Minibinder design against a Thalassobacillus sigma-70 family RNA polymerase sigma factor

Target sequence: MSITFEARLRQYKLMLNKFISKYPLLEKEDLYQEGLIVLYECMQNHNESLSSFTTYYYMKLNYHFLDLHRQNQKQIRLTKKLRIQSSVSVPLPSFDRFLMDDILQLLTPKQAKWFHYHILENRSYPEIATLENTTIDAIKGWAREAKKKIAVLLRTYEK

Starting binder, 81 residues: SLEELLRELVRQVEIHESLTDLSPDMAEQVAQWISDSEAVIAEYERARASGDFPPDLRAKLELQVSLADDLLDMIEEDANQ

The site on the sigma factor is mostly helical and spans two stretches of sequence, one including Q11, Y12, L14, M15, K18 and K22, the other T54, T55, Y58 and M59, preceded by S52 in a loop. Helix 2 of the starting binder makes largely polar contacts with target Q11, Y12, S52, T54 and T55. Helix 3 lies across target Y58, the two lysines and the nonpolar L14, M15 and M59. None of these binders has been made or tested, so all structures and binding effects are predictions.

Variant 1. With S66->W, the modelled interface deteriorates sharply. In the starting design, this helix 3 serine sits against target Y58 and hydrogen bonds to it through both side chain and backbone. The tryptophan variant cannot be placed reliably on the target, so its contacts are unknown. An indole is probably too large for such a close approach.

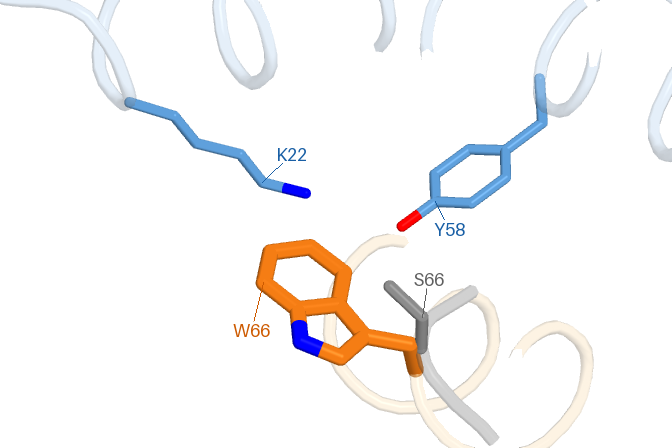
S66->W laid onto the earlier pose near target K22 and Y58, with the old side chain gray, the new one orange and target residues blue. The close-ups each come from a single predicted structure, whose polar contacts are dashed; only those that persist from model to model count as bonds in the text.

Variant 2. The edit D73->A makes the modelled interface much worse. The aspartate, on helix 3, rests against target K18 and forms a salt bridge with it. Alanine has neither the charge nor the reach for this, and no dependable bound arrangement emerges, which suggests that the charge pair helps to position the helix.

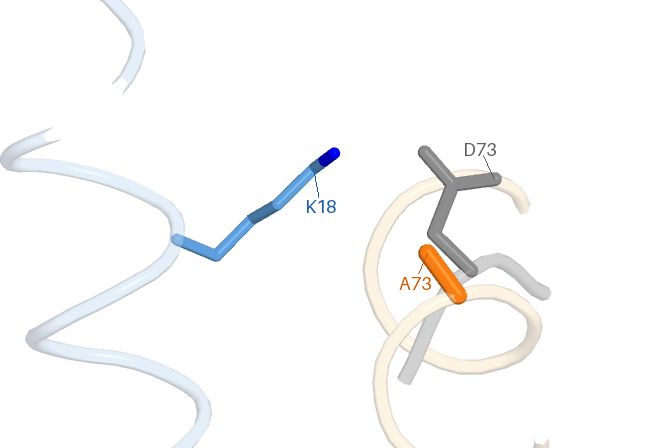
D73->A superimposed on the earlier pose, beside target K18.

Variant 3. Q32->D improves the modelled interface greatly. The helix 2 glutamine hydrogen bonds to target Y12 and to both side chain and backbone of target T54. Aspartate keeps the packing against target S52 and T54 and a hydrogen bond to T54, but gives up the other bonds, so the contacts alone do not explain the gain. A short, acidic side chain may suit the spot where the target's loop meets a helix. This variant becomes the current lead.

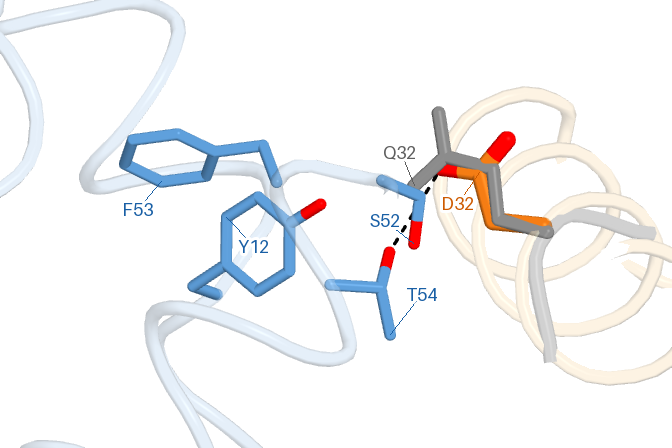
Q32->D with target Y12, S52, F53 and T54.

Variant 4. After D70->W, the modelled interface deteriorates severely. The helix 3 aspartate forms a salt bridge with target K22, touches K18 and Y58, and hydrogen bonds to Y58. Tryptophan still meets all of these and adds target F19, but cannot pair with a charge. Elsewhere, binder E77 gains a salt bridge to target K18, while binder D25 loses the one it makes to target R10 in the current lead. Extra packing apparently cannot replace an acid beside these lysines.

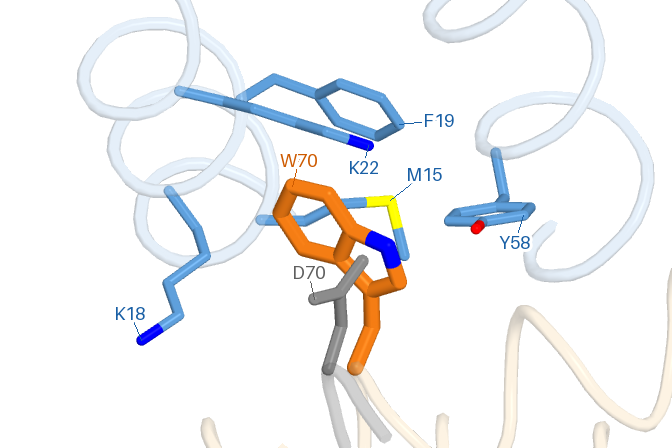
D70->W among target M15, K18, F19, K22 and Y58.

Variant 5. M74->H brings a large deterioration in the modelled interface. Methionine reaches from helix 3 to target L14 and M15, whereas the histidine variant has no trustworthy placement on the target. A rigid, polar ring is likely a poor match for this nonpolar patch.

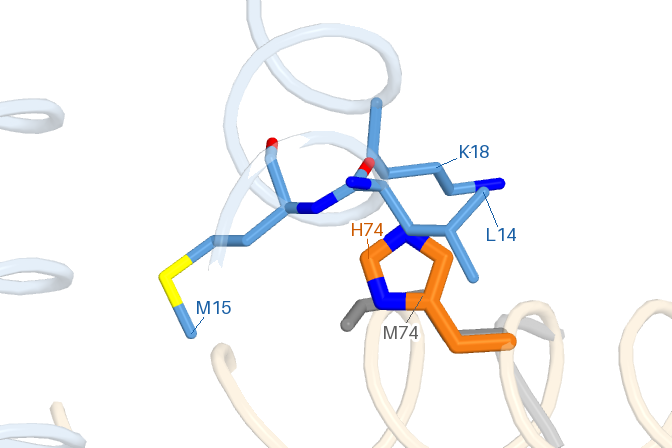
M74->H overlaid on the earlier pose, with target L14, M15 and K18.

Variant 6. With Q29->M, the modelled interface improves. The helix 2 glutamine hydrogen bonds to the backbone of target Q11 and lies against Y12 and T54, while methionine keeps only the Y12 contact. Binder D78 now touches target L14, and binder D32 stops packing against target T54. A flexible, nonpolar side chain may suit the tyrosine ring better than an amide, which is costly to remove from water. The current lead now carries Q29->M/Q32->D.

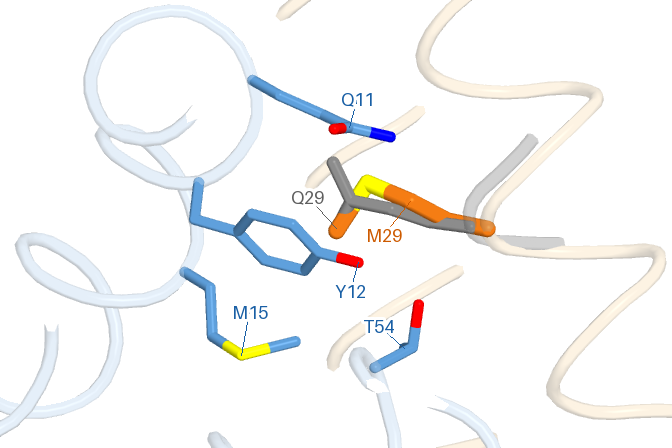
Q29->M with target Q11, Y12, M15 and T54.

Variant 7. L72->R leaves the modelled interface essentially unchanged. Neither leucine nor arginine makes a lasting contact with the target from this helix 3 position, which probably explains why a new charge matters so little. The edit is not carried forward.

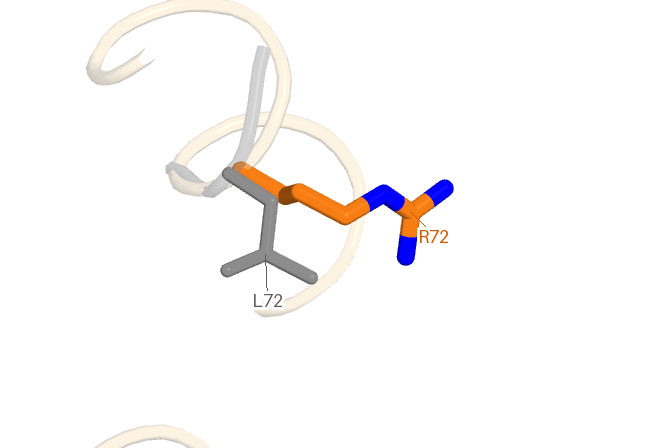
L72->R, with no target residue near enough to draw.

Variant 8. Under D36->N, the modelled interface deteriorates markedly. The helix 2 aspartate nestles against target S51 and S52, hydrogen bonding to the S52 backbone and the S52 and T55 side chains. Asparagine keeps the backbone bond and touches S51 and T55, but loses the bonds to both hydroxyls. New contacts from binder M29 to target Q11 and from the binder D32 backbone to target S52 do not compensate. The site seems to need a carboxylate, whose oxygens both accept hydrogen bonds.

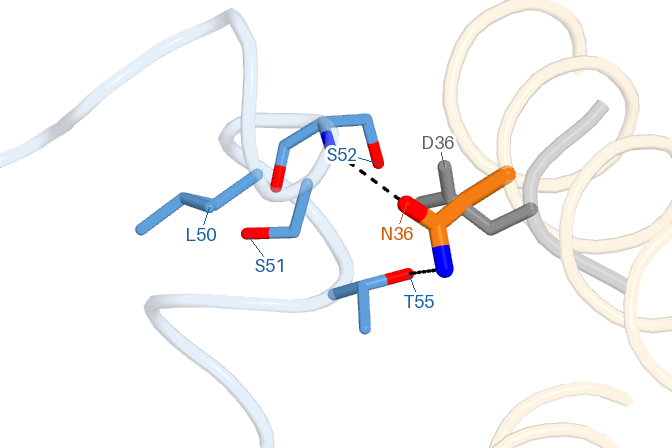
D36->N beside target L50, S51, S52 and T55.

Variant 9. M29->H causes a steep deterioration in the modelled interface. Histidine keeps methionine's contact with target Y12, adds packing against T54, and hydrogen bonds to T54 and the Q11 backbone. Binder D32 and M74 gain packing against target T54 and K18 respectively, while binder D78 leaves target L14. The pattern resembles that of the original glutamine, suggesting that polar bonds here are worth less than a nonpolar fit.

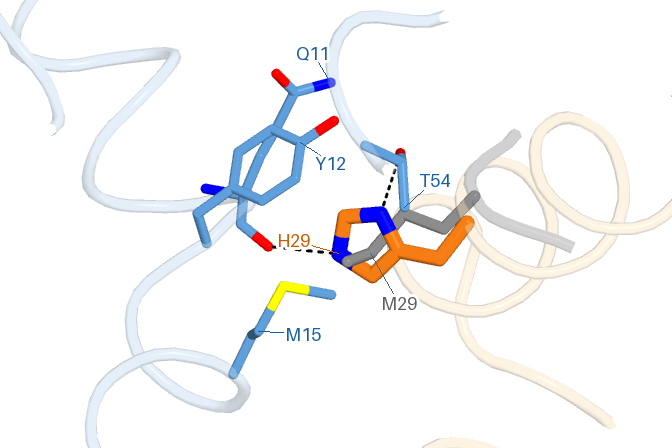
M29->H with target Q11, Y12, M15 and T54.

Variant 10. The edit is L67->E, and the modelled interface deteriorates substantially. Leucine lies against target Y58 from helix 3. Glutamate touches and hydrogen bonds to both target T55 and Y58, the latter through its backbone, but binder S66 loses a hydrogen bond to Y58. Partly burying a charge and disturbing its neighbour probably costs more than the new bonds return.

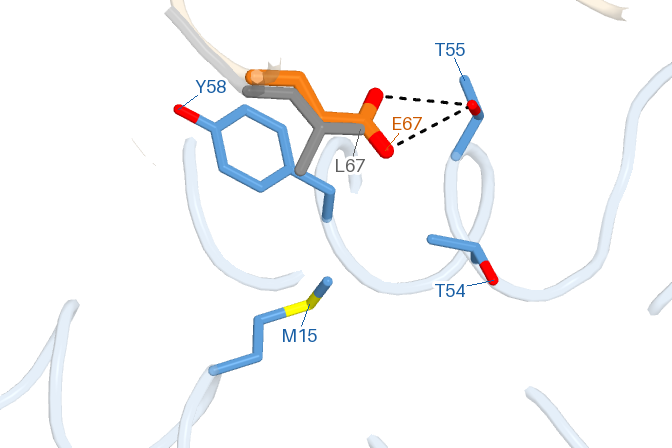
L67->E among target M15, T54, T55 and Y58.

Variant 11. With M26->Y, the modelled interface is far poorer. The helix 2 methionine only grazes target L14, whereas tyrosine settles against it. Binder L67 gains contact with target T55, but binder D78 loses its own with L14. The ring may crowd helix 3 at this end, though the contacts do not clearly account for so large a loss.

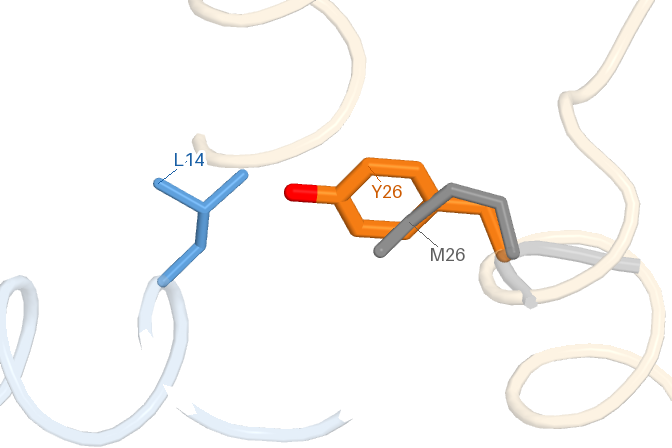
M26->Y beside target L14.

Variant 12. D78->Y makes the modelled interface deteriorate heavily. The helix 3 aspartate touches target L14, but tyrosine finds no stable partner. Binder D25 and M29 gain contacts with target Q11, and binder D32 with target T54, while binder D36 slips off target S51. The ring apparently fails to use the nearby leucine and may shift how the whole binder sits.

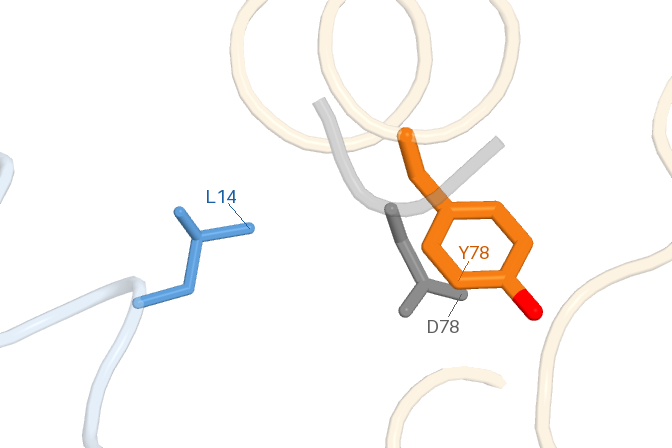
D78->Y with target L14.

Variant 13. Following D25->T, the modelled interface deteriorates. Threonine preserves this helix 2 position's contact with target Q11 but cannot form the aspartate's salt bridge to target R10. Binder D32 also regains packing against target T54, and binder D78 loses target L14. The missing charge pair is the simplest explanation.

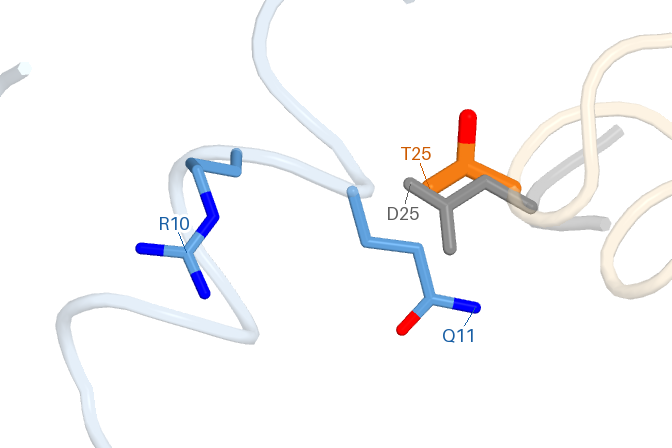
D25->T beside target R10 and Q11.

Variant 14. M74->L worsens the modelled interface greatly. Leucine meets target L14 and M15 just as methionine does, so the local contacts offer no explanation. Farther away, binder M29 and D32 gain packing against target Q11 and T54, while binder D36 and D78 lose target S51 and L14. Taken with the histidine result, this suggests that methionine's long, unbranched shape matters, and that being nonpolar is not enough.

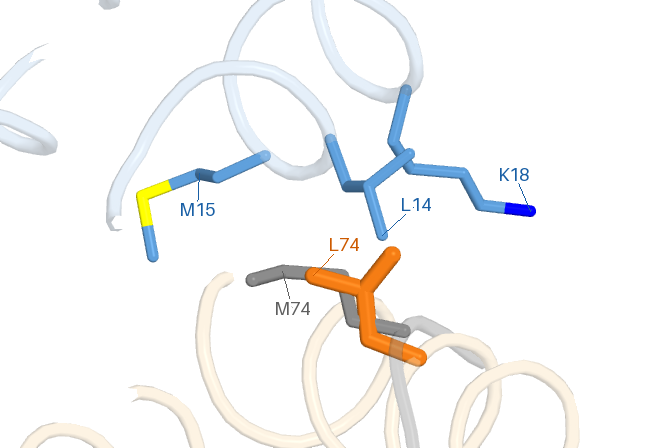
M74->L with target L14, M15 and K18.

Variant 15. With Q64->S, the modelled interface holds about level. This helix 3 glutamine hydrogen bonds to target T55 in the starting design but only brushes it in the current lead. Serine makes no persistent contact, and there seems to be little to lose. The current lead keeps glutamine.

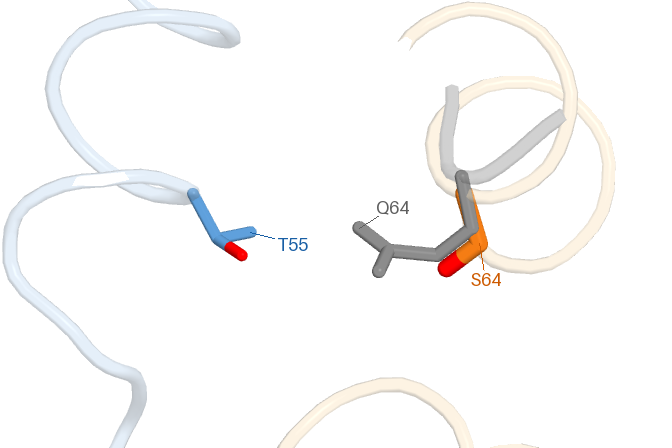
Q64->S near target T55.

Variant 16. L67->S leads to a major deterioration in the modelled interface. Serine still touches target Y58, but neighbouring binder S66 loses its packing and hydrogen bonds to that residue, while binder M26 gains contact with target L14. As with glutamate, a polar replacement disturbs S66, so leucine probably helps hold the tyrosine and helix 3 in register.

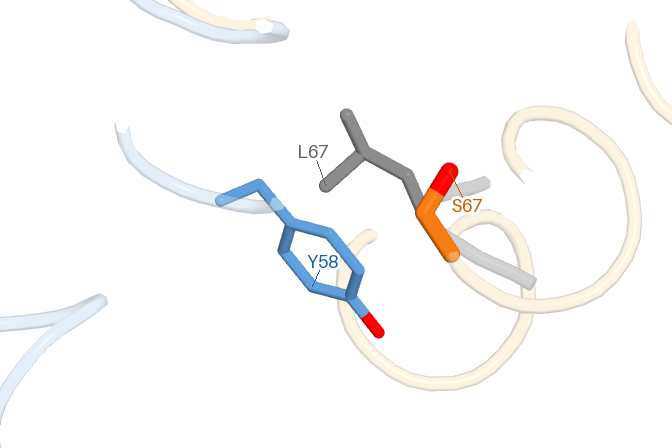
L67->S beside target Y58, with the old binder laid onto the new pose.

The best design is variant 6, carrying Q29->M/Q32->D. Its modelled interface is much improved over the start and is predicted with confidence.

Final sequence: SLEELLRELVRQVEIHESLTDLSPDMAEMVADWISDSEAVIAEYERARASGDFPPDLRAKLELQVSLADDLLDMIEEDANQ

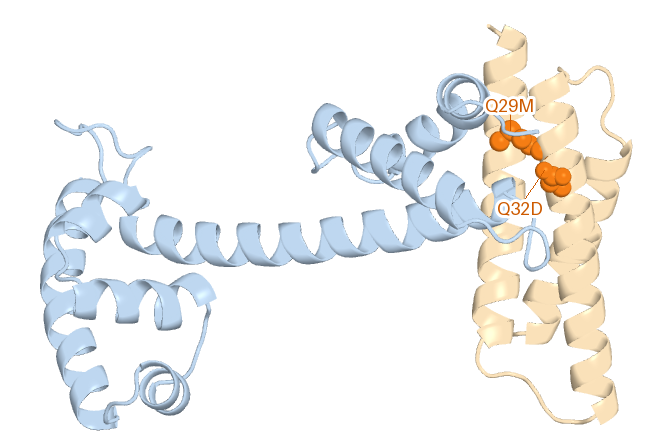
The whole final complex, with the target pale blue, the binder pale orange and the side chains changed by Q29->M/Q32->D as orange spheres.

On binder helix 2, the predictions favor short acids around one flexible, nonpolar residue. Binder D25 pairs with target R10, M29 lies against target Y12, D32 sits at target S52, and D36 hydrogen bonds to target S52 and T55. Binder E28 also bonds to target Q11, although no variant probes it.

On helix 3, they favor a small S66 and a nonpolar L67 at target Y58, acidic D70 and D73 opposite target K22 and K18, and an unbranched M74 on target L14 and M15, with binder D78 alongside. Binder L63 and E77 also touch the target but remain unexplored, while binder positions 64 and 72 each tolerate the one replacement tried.

The predictions disfavor removing the acids at binder positions 25, 36, 70 and 73, placing large aromatic rings at 26, 66, 70 or 78, and using polar side chains at 29, 67 or 74. Even the conservative D36->N and M74->L carry large predicted costs. Added contacts are a poor guide on this target, since both retained edits leave the edited residue with fewer partners than before.